Scientist: The site on Archease from Polyangium mixes acidic side chains with exposed hydrophobic ones and open stretches of backbone. A binder has to cover the greasy patches while finding partners for the polar groups beside them. We start from a helical minibinder of 92 residues.

Target: MTPGPNGPRHSFEDHTAEVRLVLCAPTLPELFAEAGRALAELAVGEGTPLPEPTGEPVSISLTSVDRDALLVDWLNELVYHTEVDARAYVTFRFDELDQDHLVAQVRGAEVPGLRPLVKAATLHDVHITEDSNGYSVRVVLDI

Starting binder: GLEDLISDELTEEELYQILLAINQYERQKRDAERRGSEREMEIARRFSLRRAYIHLVDSGDPEAEEFLEKLGEALGVDLEEIKREYEERRRR

Co-folded model of the target and the binder:
């Protein structure tokens, strides 16, 4: 039986001190955006609809050694901004995204009682794969 | 800079994790300096040490532990507090 829609999706596989984020998306920008939405979901609580963004976009520019490292850097930058700003970042627009570089505009919303659950994303066993259905990756998040 | 703390004796995986953590710290530091925010500087310093610790703690490599101690001193962040935070989380 073929699974559901072909669009971006994610899931979590929980462990005691960590969560494994599983991502699939048709394109690389959608994979990165879905990663960001997954972090927001954790910050507001699973099952809670993501808030509508408010305020001005925050600009993020990153250069990394390859796209696996770039994804990890992206996630860690979002974790950092969530902690600093006390905002869950929920929309993501990529002005540039290639194998080792990105420029993005992100918007978030203040979340009363925000609990930044994720401490870091790890590079451990991160490998973005591509096939005829798109991109997929697993990322271990330390909580 | 912080790259000067890196030992030739680190494994390739350890070095990779360390360089990612340092690179992220430097970006966050620049942003915090631009905004003049000491709060953001404090968060960036603590985040960098925490990230490095989480990625290196299971290696068992004395060279990685030495790096973490030097990083904590250089950043003015209490490594023992980071270790305690990590251990308490694992016990749950």

Colleague: Every structure and outcome here is computed, from a model's assessment of the interface, and none has been confirmed by experiment. Each trial edits the best design so far, the template, and is compared with it.

Scientist: What does Arg27→His do, in the binder's first helix?

Colleague: It ranks far worse. Arg27 lies against the target's Leu62 and forms salt bridges with Asp73 and Glu77. With histidine, no reliable complex is predicted. A shorter, mostly neutral side chain probably cannot serve that acidic pair.

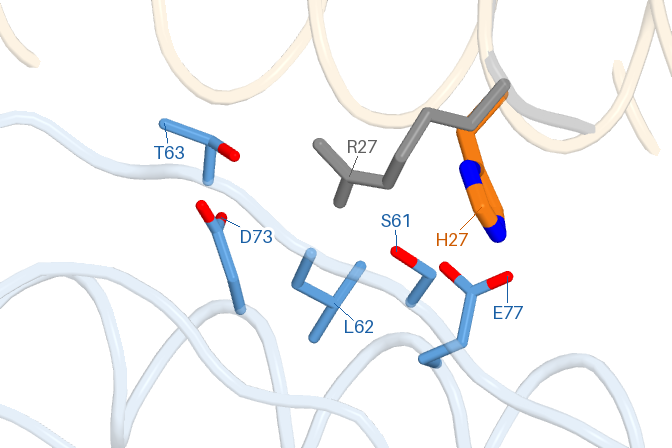
Arg27→His overlaid on the template's pose, with the old side chain gray, the new one orange, and target residues including Leu62, Asp73 and Glu77 blue. Dashes in these pictures mark polar contacts in a single prediction; only those that persist from model to model count as bonds in the text.

Scientist: And Leu20→Val, on the same helix?

Colleague: That is a poorer predicted binder. Leu20 only grazes the target's Ala69, Asp73 and Leu123, yet with valine the binder's placement becomes uncertain. Such light contacts don't explain the loss.

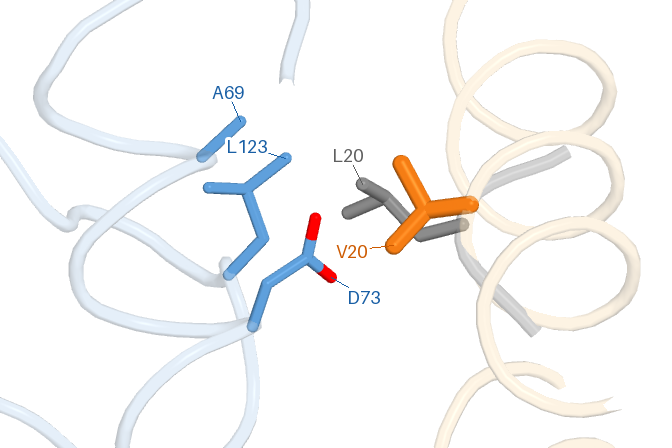
Leu20→Val overlaid on the template's pose, near target Ala69, Asp73 and Leu123.

Scientist: What about Leu20→Val/His55→Asn?

Colleague: The pair ranks far better and becomes the template. In the second helix, His55 touched the target's Thr122 and hydrogen-bonded to the backbone of Ala121; Asn55 bonds to the backbone of Leu123 instead. Val20 now nestles against Ala69 and Leu123. The binder's Gln24 and Gln28 also gain hydrogen bonds to target Glu77, and its Tyr16 packs against Asp66.

Since valine alone ranks worse, asparagine makes the difference in this background, perhaps by letting the helices settle differently. Whether valine contributes alongside it remains open.

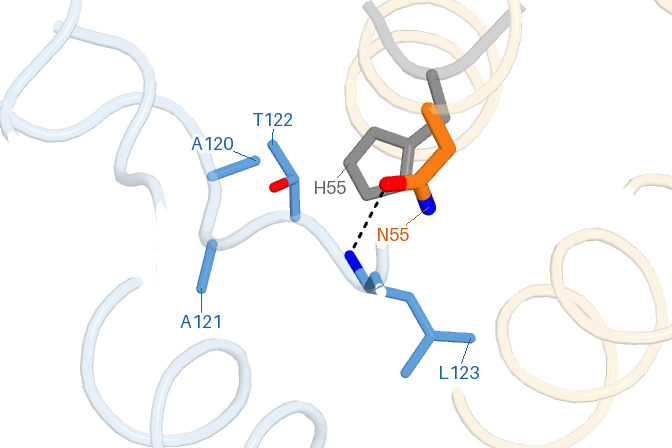
His55→Asn beside target Ala121, Thr122 and Leu123.

Scientist: How does Ile43→His/Ile54→Met fare, in the second helix?

Colleague: It ranks far worse, with no dependable docking. Ile43 covered the target's Tyr80, Glu83 and Val84, while Ile54 rested against Asp142. Polar histidine may suit the largely hydrophobic contact poorly, but the effects of these edits can't be separated.

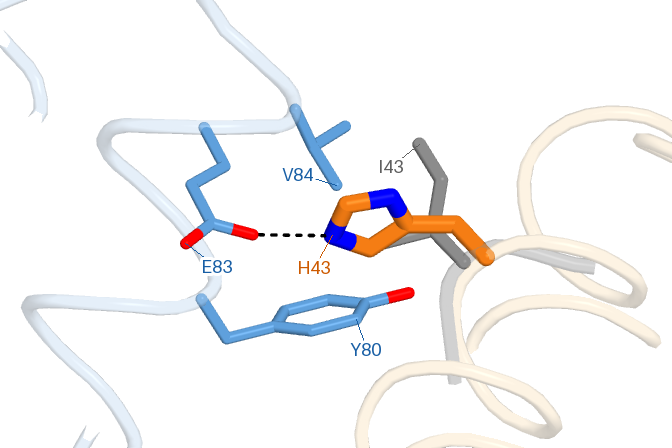
Ile43→His with target Tyr80, Glu83 and Val84.

Scientist: What happens with Phe47→Ile, between those positions?

Colleague: It gives a far poorer predicted binder. The ring spanned the target's Asn76, Val79 and Tyr80, whereas isoleucine meets Tyr80 and Glu83. The binder's Arg50 loses its salt bridge to Glu83 and its hydrogen bond to the Lys119 backbone, and its Gln24 lets go of Glu77. Hydrophobicity alone seems insufficient without the ring's reach and shape.

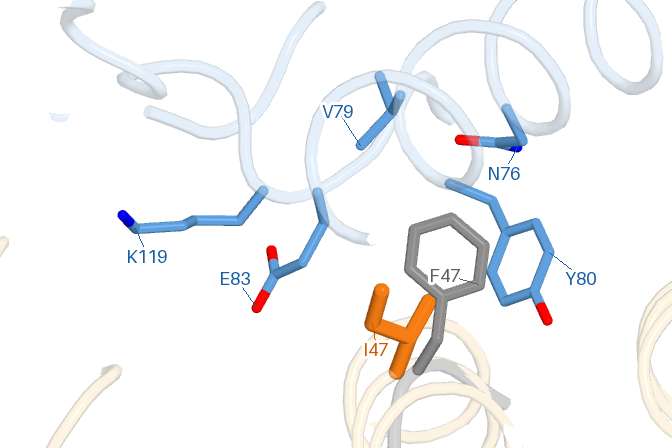
Phe47→Ile among target Asn76, Val79, Tyr80 and Glu83.

Scientist: And Arg90→Val, over in the fourth helix?

Colleague: That ranks worse. Valine keeps the contact with target Ala17 but cannot replace arginine's salt bridges to Glu18 and Asp142, which likely accounts for the drop. The binder's Tyr16 and Gln24 lose contacts as well.

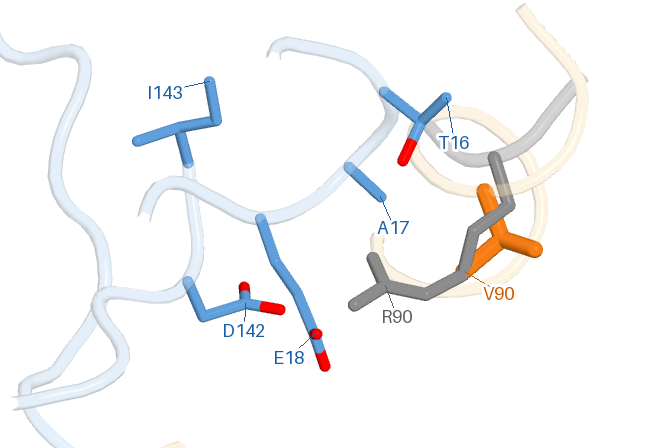
Arg90→Val near target Ala17, Glu18 and Asp142.

Scientist: What comes of Gln28→Phe/Phe47→Asn?

Colleague: A far poorer predicted binder, with no trustworthy placement. Gln28 hydrogen-bonded to target Glu77 and leaned on Tyr80, and Phe47 covered Asn76, Val79 and Tyr80. One edit removes a hydrogen-bonding amide and the other a broad hydrophobic face, so either or both could be responsible.

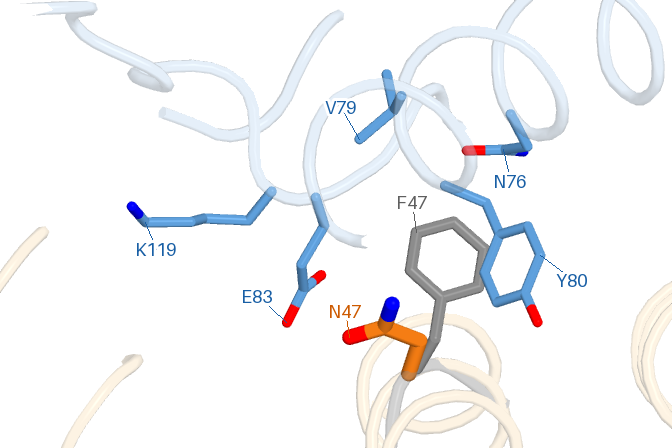
Phe47→Asn overlaid on the template's pose, with target Asn76, Val79 and Tyr80.

Scientist: How about Glu40→Met, early in the second helix?

Colleague: It ranks far worse. Glu40 sat against the target's Val84, and methionine might seem a natural partner for valine, but the prediction finds no convincing complex. Possibly a long hydrophobic chain is hard to accommodate here.

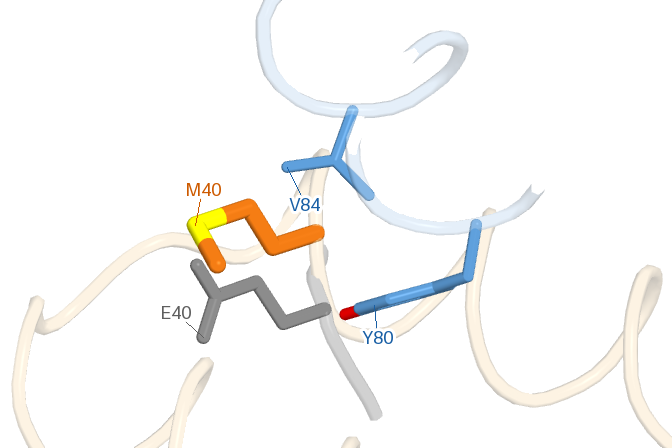
Glu40→Met beside target Tyr80 and Val84.

Scientist: And Glu40→Ala?

Colleague: This ranks better and is carried forward. Alanine still touches target Val84. Elsewhere, the binder's Arg27 packs against Asp73, while its Asp31 and the backbone of its Gln28 gain hydrogen bonds to Tyr80. In exchange, binder Gln24 gives up its bonds to Asp73 and Glu77, and binder Ala44 leaves Tyr80.

Removing an acid that lay near target Asp85 in the starting design may help. But methionine removes it too, so small size probably matters.

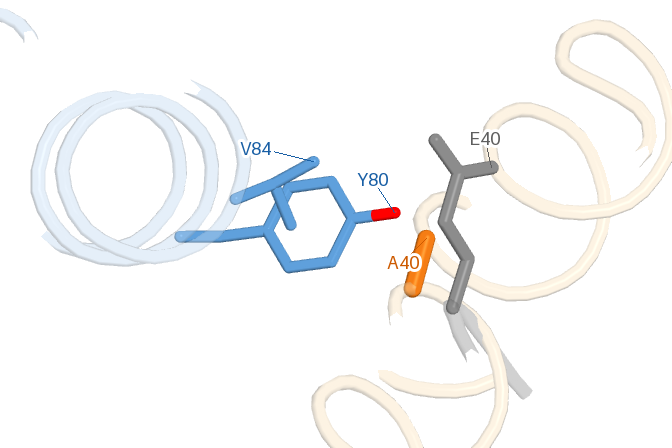
Glu40→Ala beside target Tyr80 and Val84.

Scientist: What does Arg90→Pro do?

Colleague: The variant ranks far worse, and its position on the target is unresolved. Arg90 touched target Ala17 and paired with Glu18 and Asp142. Proline lacks the charge, as valine does, and may also distort the helix beside the binder's Arg89, another interface residue.

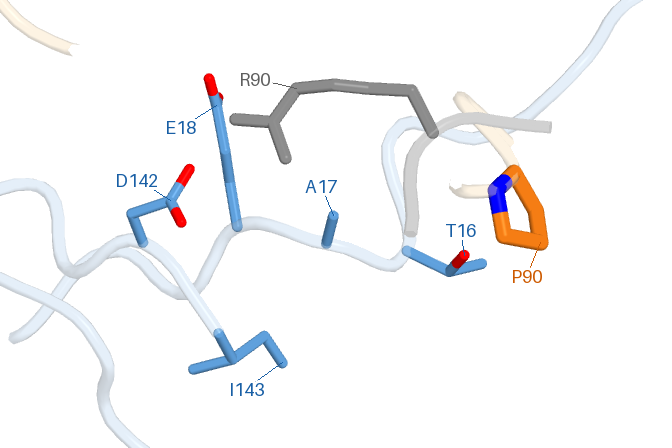
Arg90→Pro overlaid on the template's pose, near target Ala17, Glu18 and Asp142.

Scientist: What about reversing a charge in the first helix, with Asp31→Lys?

Colleague: That makes a far poorer predicted binder, without a credible docked arrangement. Asp31 lay against target Tyr80 and hydrogen-bonded to it. Lysine is longer and cannot accept a hydrogen bond when charged, so local fit may outweigh any general attraction to an acidic surface.

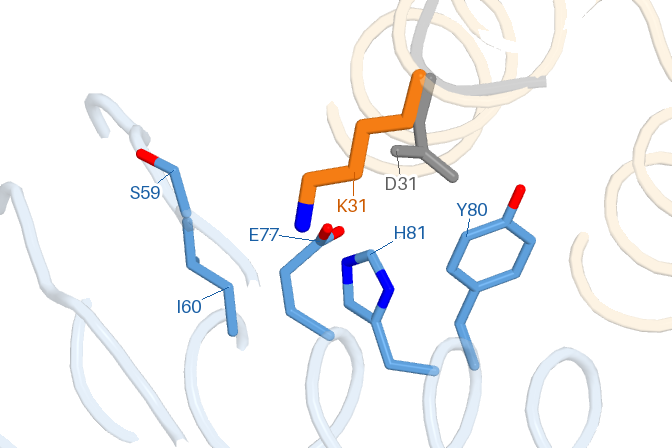
Asp31→Lys overlaid on the template's pose, with target Glu77, Tyr80 and His81.

Scientist: And Tyr16→Phe, earlier in that helix?

Colleague: It ranks worse. Either ring covers the target's Val65 and Leu123, but packing is lost between binder Arg27 and Asp73, and between binder Arg89 and Ile143. The tyrosine hydroxyl bonds to target Asp66 in the starting design, which suggests a role for it. That bond isn't seen in the current template, though, so the explanation is tentative.

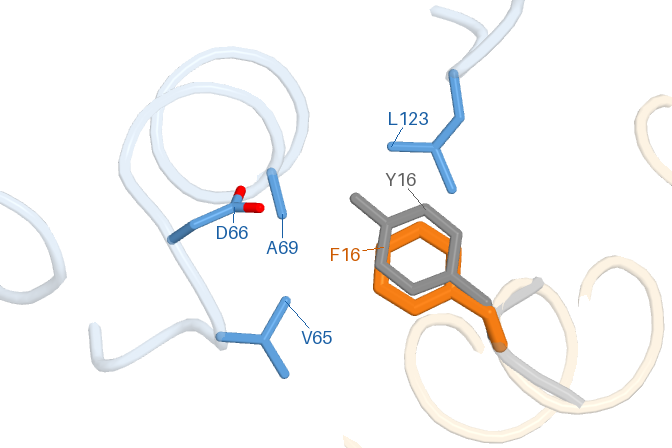
Tyr16→Phe among target Val65, Asp66 and Leu123.

Scientist: How does Asn55→Asp compare?

Colleague: It is a better predicted binder and takes over as the template. In the Ala40 design, Asn55 only brushed the target's Thr122 and Leu123. Aspartate packs against Leu123 and hydrogen-bonds to its backbone. The side chains are similar in size, so the carboxylate may simply be a better acceptor for a backbone NH.

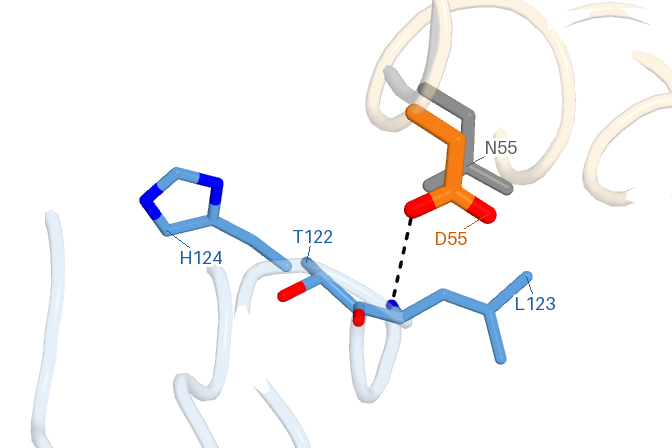
Asn55→Asp beside target Thr122, Leu123 and His124.

Scientist: What happens with Arg27→Lys?

Colleague: It ranks worse. Lysine lies along the target's Ser61 and Leu62 without arginine's salt bridges to Asp73 and Glu77. The binder's Val20 and Gln24 gain contacts, but its Phe47 slips off Tyr80 and Glu83. Together with the histidine result, this suggests that the acids need arginine's reach and broad guanidinium group as well as a positive charge.

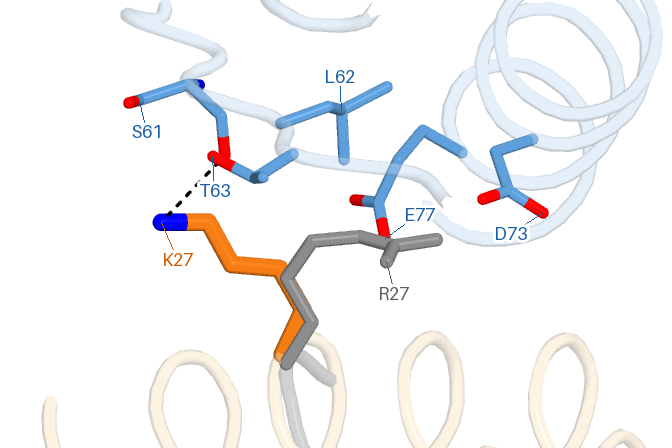
Arg27→Lys with target Ser61, Leu62, Asp73 and Glu77.

Scientist: And Ile43→Lys?

Colleague: That ranks far worse. Isoleucine covered target Tyr80, Glu83 and Val84. With lysine the binder docks differently, and the new side chain pairs with Asp73 and bonds to the backbone of Thr63. The original patch probably disfavors a buried charge, and the new polar contacts don't appear to compensate.

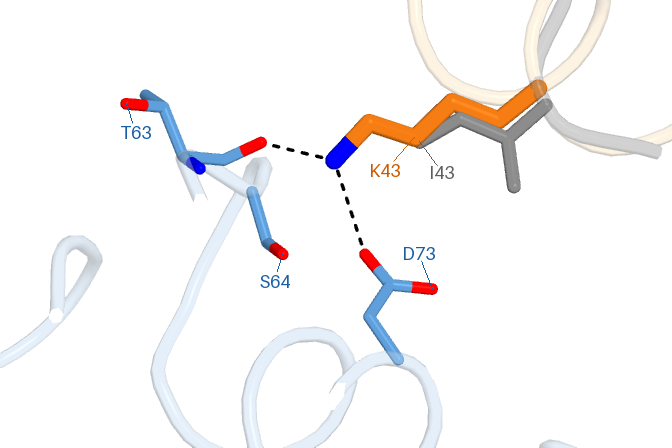
Ile43→Lys with the template overlaid on the variant's pose, near target Thr63, Ser64 and Asp73.

Scientist: What about Asn23→Asp/Arg35→Gln, both in the first helix?

Colleague: The result is a far poorer predicted binder that can't be placed with confidence. Asn23 hydrogen-bonded to the backbone of target Thr63. Arg35 bonded to His81, touched Val84 and formed a salt bridge with Asp85. Both edits make the binder more negative against an acidic site, a plausible cause, but neither is tested alone.

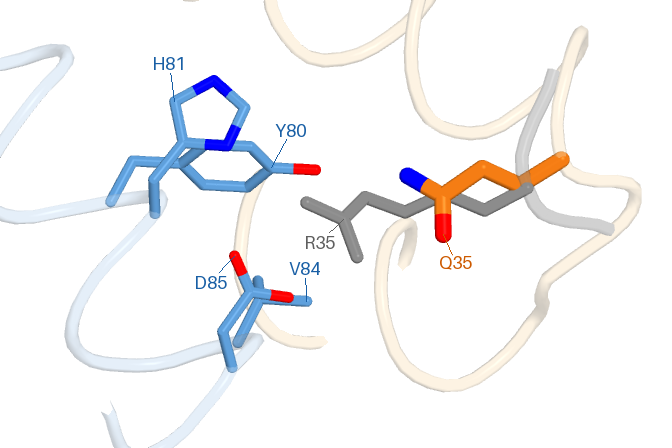
Arg35→Gln overlaid on the template's pose, with target His81, Val84 and Asp85.

Scientist: Which design ranks best overall?

Colleague: The one carrying Leu20→Val/Glu40→Ala/His55→Asp, a far better predicted binder than the start.

Its sequence: GLEDLISDELTEEELYQILVAINQYERQKRDAERRGSERAMEIARRFSLRRAYIDLVDSGDPEAEEFLEKLGEALGVDLEEIKREYEERRRR

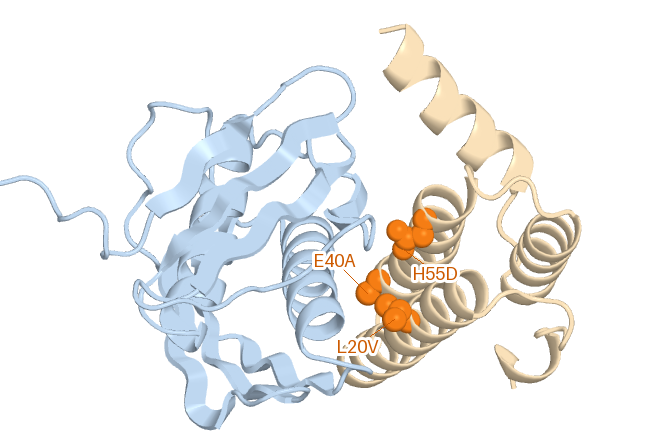
The whole final complex, with the target pale blue, the binder pale orange and the side chains that differ from the start as orange spheres.

Scientist: So what does this target want from a binder?

Colleague: The predictions favor arginines placed against its acids: binder Arg27 at Asp73 and Glu77, Arg90 at Glu18 and Asp142, and, less certainly, Arg35 at Asp85. They favor hydrophobic cover for the target helix around Val79, Tyr80 and Val84, supplied by the binder's Ile43 and aromatic Phe47, with a small alanine at position 40.

Around the target's Leu123, they prefer tyrosine at binder position 16 and a short hydrogen-bond acceptor at 55, with aspartate ahead of asparagine. Val20 packs there too, though its own benefit is unproven. At binder position 31, they favor keeping the aspartate that bonds to target Tyr80.

The changes to avoid in the binder, on these predictions, are lysine at 31 or 43, methionine at 40, loss of the ring at 47, and loss of arginine at 27 or 90. Positive charge appears useful where its shape and position meet a particular acid.